Redesigning a minibinder for a DUF721 protein

The target is a DUF721 domain-containing protein from Planctomycetaceae, possibly one domain of it: MDDLSAGRPLRVSSVMRQLVRTRGIAEESAQAHLDQMWKKTAGERVAKVSWVRKLREGVLEIAVRNGGILEELTCYLKHDLLTELQQNYPDQKISSLKFVRVNQG

The starting design is a helical minibinder of 92 residues: SSEMDEVIKAISKLIGGKASDELIREFIELLLDEYLYFKEKFGSHYAEEIIKFRGRNLVKAFLKEIGVKDVTDELVNEIVELIVELFKKLNQ

Structure prediction before any mutation:
């Protein structure tokens, strides 16, 4: 156990406790914001079968559980959706889209 | 890094020397780990917003733990801003 005594290594224990306690809520909030961005951009039809997996180094990765929608996204919609994301959400610094097929369920 | 050292010194001055530079560094590094965790999954925008939002309570907890008596919103906000700006510079 760390304390604030001089000469001892410090672990800021109350800070660590707060980080652990609140991390899950923060993760849920971040996930919801990215999914709402995706839904507003791609529309309800696409959003029903897809969600944001992550945004890493500018790559927005979207999980898709429908083969027809995946083909449509990959072959026809990708460029326009990326352009719209970049225009409407420039602070997100999205540079590319990646679509990943997942199981139906 | 020299950016980290500058922020440590600025925070030390703001808190009247109530914590050693080593302790202040440990606090900042905990927040940096959290920032990088969120950046890896949710991008830099939400990582910054999460530190801004959660960082106020984390700074309050830190200041109380080291014995600062007069924890004002102005002090907390100033420390949070220093830390957020540091993280933006380190991750460019």
């Amino acid at each position: 156990m760390d304390d604030l005594s001089a000469g001892r290594p410090l672990r800021v224990s109350s800070v660590m406790r707060q980080l652990v306690r609140t991390r899950g809520i923060a993760e849920e909030s971040a996930q919801a914001h990215l999914d709402q961005m995706w839904k507003k951009t791609a529309g309800e039809r696409v959003a029903k079968v897809s969600w944001v997996r992550k945004l890493r180094e500018g790559v927005l990765e979207i999980a898709v559980r429908n083969g027809g929608i995946l083909e449509e996204l990959t072959c026809y919609l990708k460029h326009d959706l990326l352009t719209e994301l970049q225009q409407n959400y420039p602070d997100q610094k999205i540079s590319s889209l990646k679509f990943v097929r997942v199981n139906q369920g | 890094s020299s950016e980290m050292d500058e922020v440590i010194k600025a925070i030390s001055k703001l808190i009247g020397g109530k914590a050693s530079d080593e302790l202040i560094r440990e606090f900042i590094e905990l927040l940096l780990d959290e920032y990088l965790y969120f950046k890896e999954k949710f991008g830099s925008h939400y990582a910054e917003e999460i530190i801004k939002f959660r960082g106020r309570n984390l700074v309050k907890a830190f200041l109380k733990e080291i014995g600062v008596k007069d924890v004002t919103d102005e002090l907390v906000n100033e420390i949070v801003e220093l830390i957020v700006e540091l993280f933006k510079k380190l991750n460019q």

The site is mostly helical. It runs from the target's V12 and V15, past L19, R23 and E27, to H33 and L34, and also takes in a strand around L55 and the helical residues D91 and Q92. The binder meets it with its second and third helices and the loop between them. All structures and outcomes here are model predictions, and none comes from an experiment. Each variant makes one change to the best design so far and is compared with it.

N57I, on the binder's third helix, gives a predicted gain. The asparagine only grazes the target's Q18, whereas isoleucine rests against it, probably because a branched hydrocarbon suits the nonpolar stem of glutamine. Nearby contacts shift too, with the binder's A61 reaching the target's V15. The change is kept.

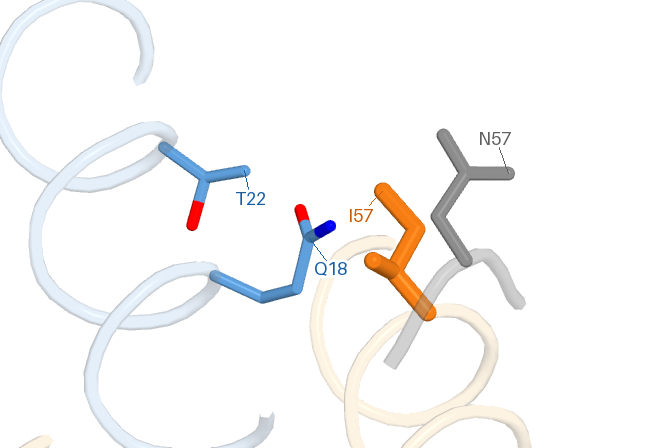
N57I near the target's Q18 and T22, with the old side chain in gray, the new one in orange and target residues in blue. Dashes in these pictures mark polar contacts in a single prediction; the discussion ignores those that don't recur across predictions.

R54M, a turn earlier on that helix, is predicted to be neutral. The arginine hydrogen-bonds to the target's T22 and the backbone of L19, but also sits near the like-charged R23. Methionine gives up the bonds, removes the repulsion and lies against T22, R23 and A26. These effects may cancel, and arginine stays.

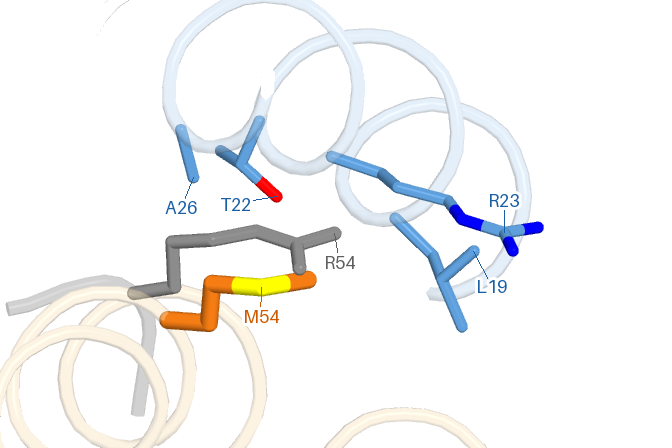
R54M with the target's L19, T22, R23 and A26.

With E65D, farther along the third helix, the modelled interaction gets stronger. Glutamate touches the target's V12 and hydrogen-bonds to S14. The shorter aspartate keeps both contacts and adds bonds to the backbone of S13, S14 and V15. A carboxylate suits the exposed amide groups at the start of a helix, which may help in this design. D65 is carried forward.

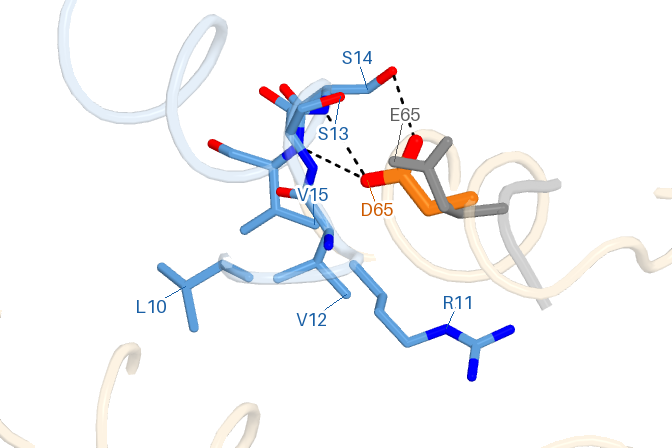
E65D beside the target's stretch from L10 to V15.

E40W, on the second helix, makes no appreciable difference to predicted binding. Glutamate forms a salt bridge with the target's R56, while tryptophan leans on both K54 and R56. The ring's contact with these long side chains plausibly makes up for the lost charge pair. The design keeps E40.

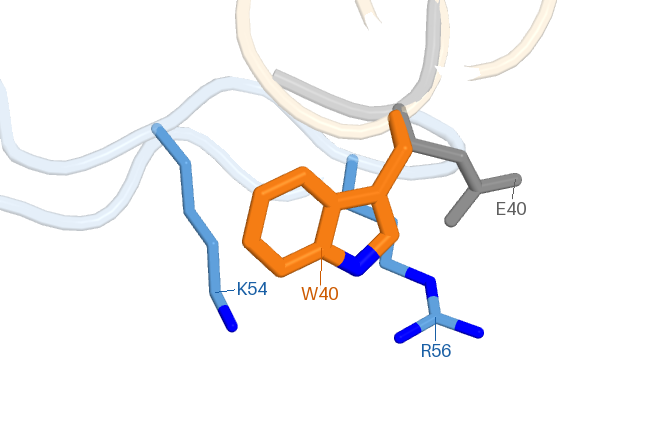
E40W with the target's K54 and R56.

F38W, also on the second helix, brings a large predicted loss. Phenylalanine nestles against the target's R23, A26 and E27, but with tryptophan the binder can no longer be placed reliably. The larger ring probably does not fit this closely matched space.

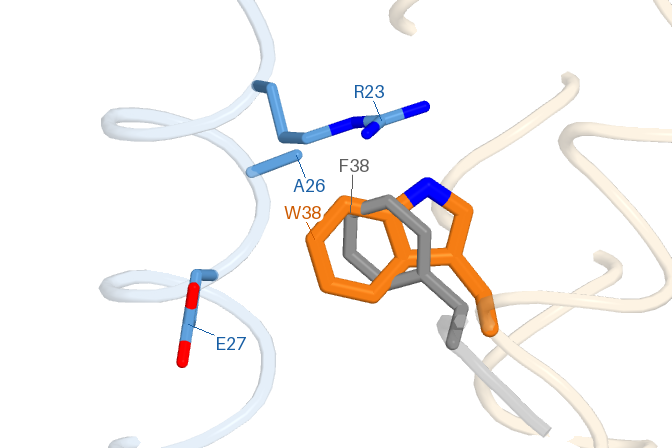
F38W with the target's R23, A26 and E27.

G43L, in the loop between the two helices, is predicted to be severely deleterious. Glycine makes a backbone hydrogen bond with the target's L55, and the leucine variant has no trustworthy docked arrangement. The loop may need backbone angles that favor glycine, or it may lack room for a side chain.

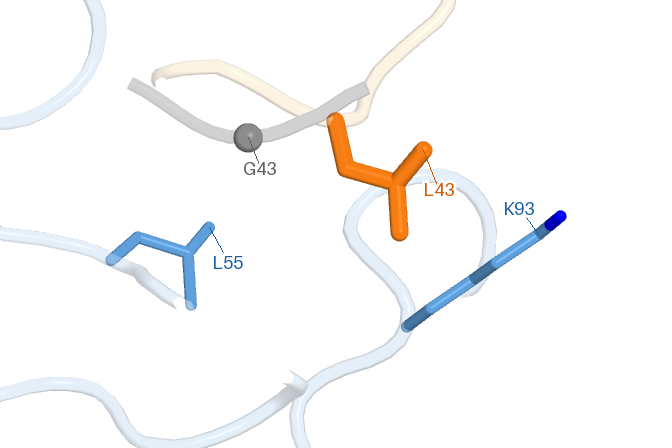
G43L near the target's L55 and K93.

E34M, in the second helix, is predicted to diminish binding sharply. Methionine preserves the glutamate's contact with the target's L19 and R23 but cannot form its salt bridge to R23, which is the likely cost. The binder's R54 also loses its hydrogen bonds, though R54M suggests that this alone would matter little.

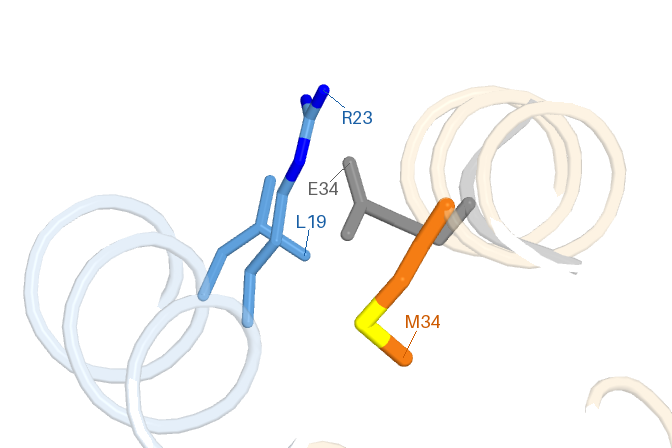
E34M with the target's L19 and R23.

For Y37W, a turn along the same helix, the modelled interaction gets weaker. Tyrosine lies against the target's R23 and E27 and hydrogen-bonds to E27. Tryptophan retains only the packing with E27, which suggests that tyrosine's shape and hydroxyl suit this spot better than extra ring area does.

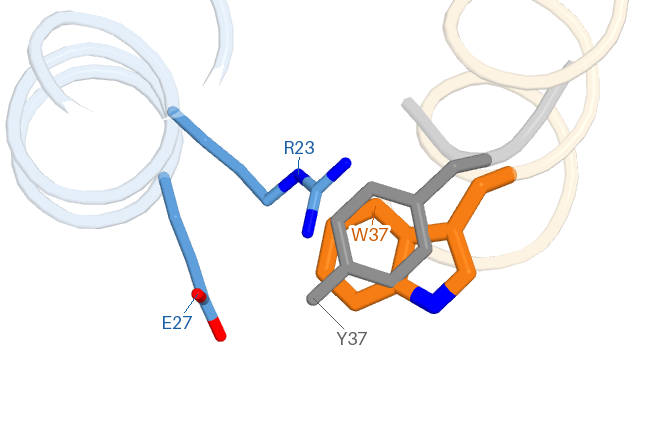
Y37W with the target's R23 and E27.

F38V is predicted to weaken binding greatly. Where phenylalanine reaches the target's R23, A26 and E27, the short valine makes no lasting contact with the target. Together with F38W, this points to a narrow size requirement that a hydrophobic side chain alone does not satisfy.

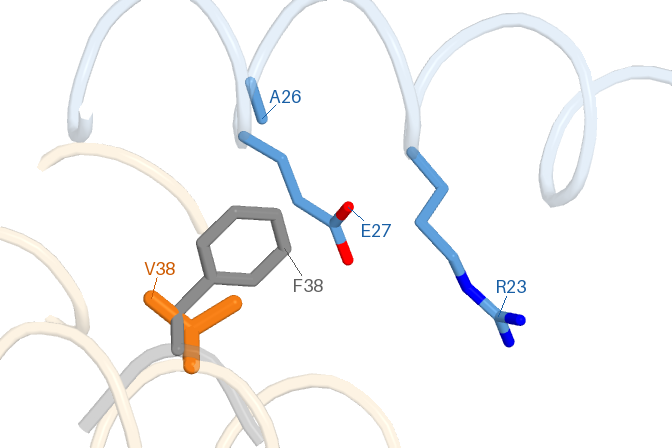
F38V with the target's R23, A26 and E27.

E34W produces a steep predicted loss. Tryptophan covers the target's L19 and R23 and extends to T22, but the salt bridge is gone and the binder's R54 again loses its hydrogen bonds. Broader packing does not seem to replace the negative charge.

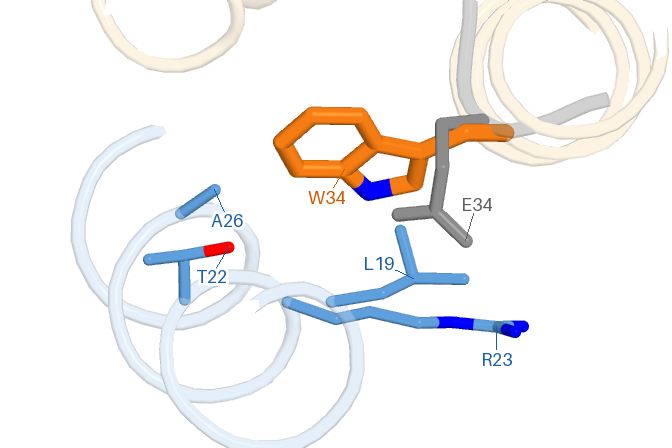
E34W with the target's L19, T22, R23 and A26.

With E34Q, the modelled interaction becomes much weaker. Glutamine is nearly the shape of glutamate but is uncharged, so it cannot form the salt bridge with the target's R23, and the binder's position becomes uncertain. So small a chemical difference is good reason to suspect that the charge itself matters.

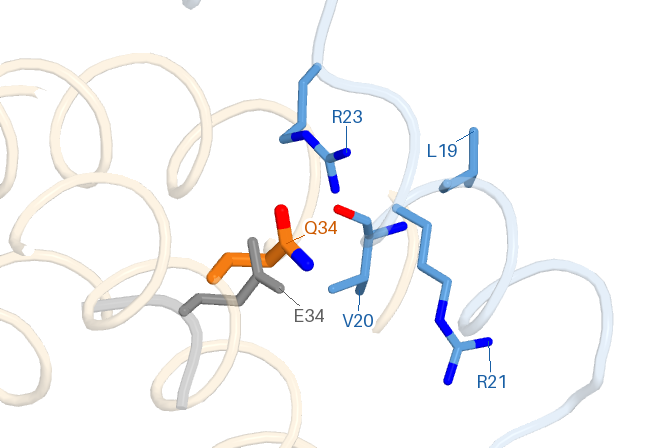
E34Q with the target's L19, V20, R21 and R23.

F62N, on the third helix, is predicted to be strongly deleterious. Phenylalanine sits against the target's V12 and V15, while the small, polar asparagine holds no consistent contact. The binder's I50, R54 and I57 lose packing as well, so the ring may help seat the whole helix.

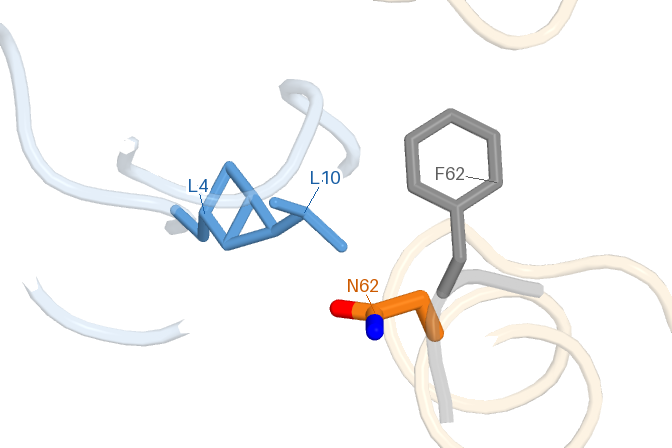
F62N with the old binder laid onto the new pose, showing the target's L4 and L10.

L58D, a turn earlier, leads to a major predicted loss. Leucine fits against the target's Q18 and L19, whereas aspartate only brushes them and V15. A charge is probably costly in this largely nonpolar patch. The binder's L23 and E26 pick up contacts with the target's R11, but neighbors on the third helix lose packing.

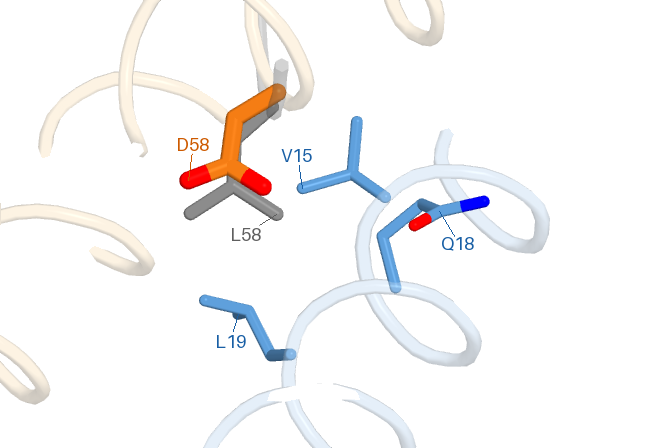
L58D with the target's V15, Q18 and L19.

Y46L, near the start of the third helix, is predicted to boost binding. Tyrosine contacts the target's H33, L34 and Q92. Leucine keeps H33 and L34 and exchanges Q92 for A30, so its compact side chain seems a better match for the nonpolar face of that helix. It joins I57 and D65 in the best design so far.

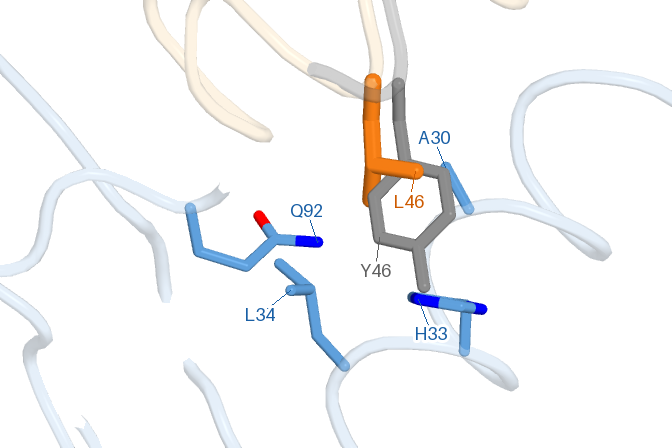
Y46L with the target's A30, H33, L34 and Q92.

E40D leaves predicted binding about where it was. Aspartate keeps the glutamate's salt bridge with the target's R56 and avoids its close approach to the negatively charged E57. That relief brings no clear benefit, so position 40 again looks tolerant, and glutamate remains.

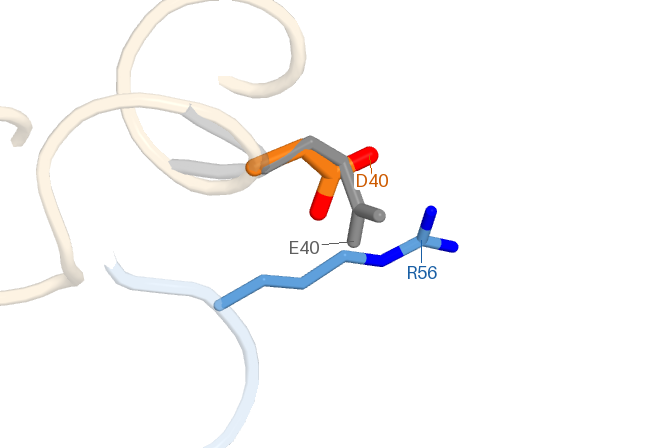
E40D with the target's R56.

R54M, now in the design carrying D65 and L46, is once more predicted to be neutral. Methionine preserves the packing with the target's T22, R23 and A26, shedding both the hydrogen bonds and the repulsion from R23. The binder's D65 loses a bond to S14, while its I50 gains contact with A26. The trade appears even, and R54 stays.

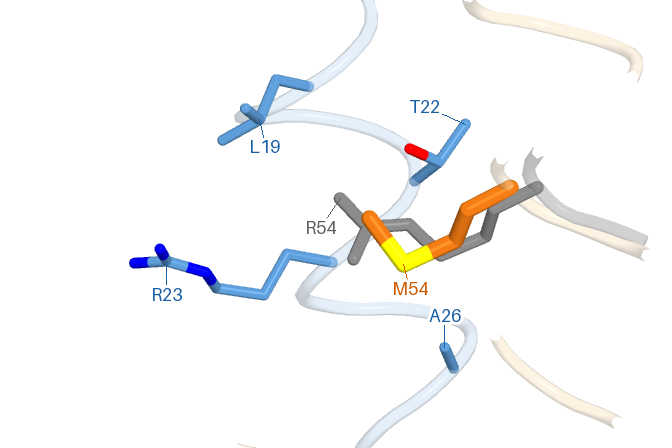
R54M with the target's L19, T22, R23 and A26.

H45Y, at the start of the third helix, yields neither a predicted gain nor a loss. Histidine and tyrosine both rest against the target's D91 and Q92, so either ring seems adequate. Histidine is retained.

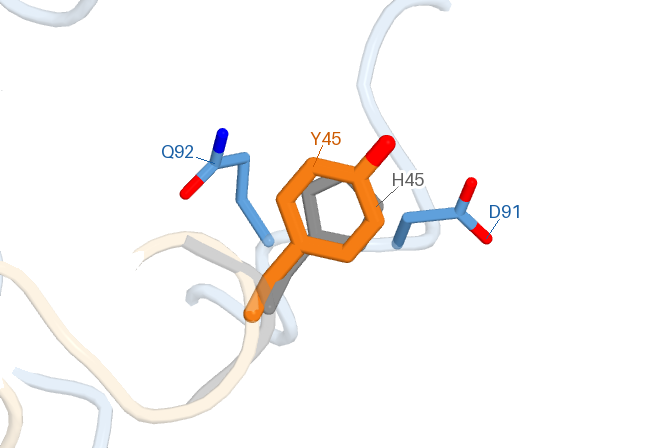
H45Y with the target's D91 and Q92.

E34P is predicted to diminish binding drastically. Proline loses the salt bridge to the target's R23 and hardly reaches L19. It may also distort the binder's helix, although every replacement tried here removes the negative charge and fares much worse.

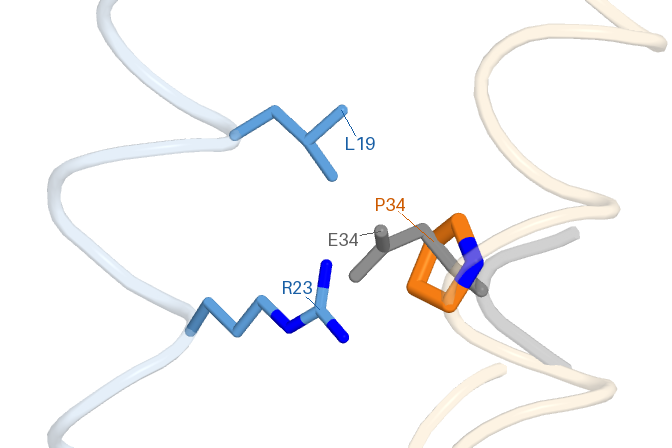
E34P with the target's L19 and R23.

D65E, which restores the original residue, is predicted to be neutral. Aspartate hydrogen-bonds to the target's S14 and the backbone of S14 and V15, while glutamate merely touches S14. The contacts do not explain why losing these bonds costs so little. Aspartate stays, but its earlier advantage may depend on the rest of the design, which now includes L46.

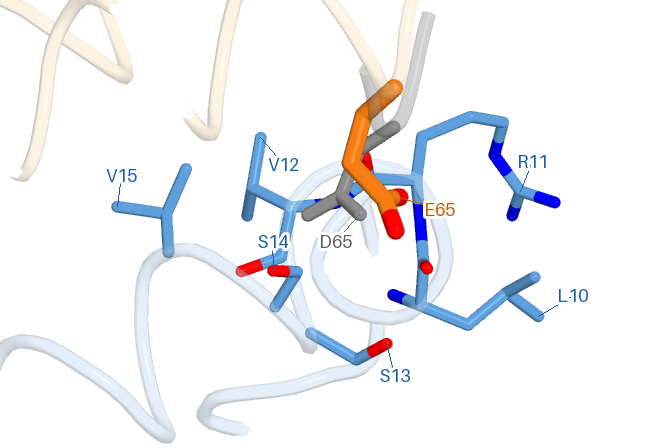
D65E beside the target's stretch from L10 to V15.

The best design overall carries Y46L, N57I and E65D. It has a confidently modelled interface and a large predicted gain over the start: SSEMDEVIKAISKLIGGKASDELIREFIELLLDEYLYFKEKFGSHLAEEIIKFRGRILVKAFLKDIGVKDVTDELVNEIVELIVELFKKLNQ

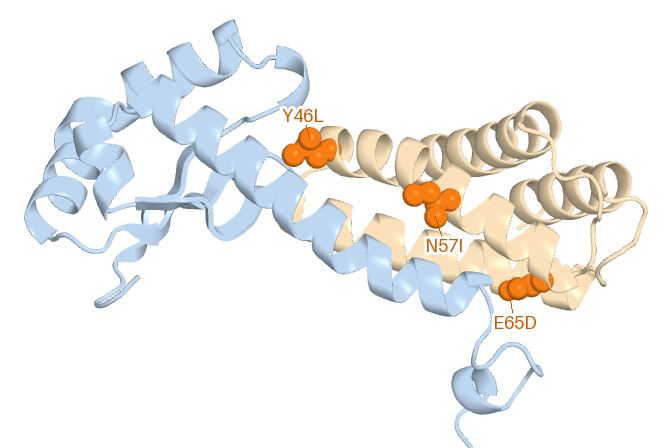
The final complex, with the target in pale blue, the binder in pale orange and the side chains that differ from the start as orange spheres.

The predictions favor a binder that pairs one well-placed charge with closely fitted packing along the target's helices. On the binder's second helix, that means glutamate at 34 facing the target's R23, phenylalanine at 38 against R23, A26 and E27, and tyrosine at 37 hydrogen-bonding to E27. In the loop, they favor glycine at 43, whose backbone meets the target's L55.

On the third helix, the predictions prefer hydrophobic side chains: leucine at 46 for the target's A30, H33 and L34, isoleucine at 57 and leucine at 58 around Q18 and L19, and phenylalanine at 62 over V15. Aspartate at 65 suits the backbone around the target's S14, though glutamate does about as well in the final design. Positions 40, 45 and 54 accept the alternatives tried. The changes to avoid, by these predictions, are removing the charge at 34, enlarging the ring at 37, making 38 larger or smaller, adding bulk at 43, and putting small polar or charged residues at 58 or 62.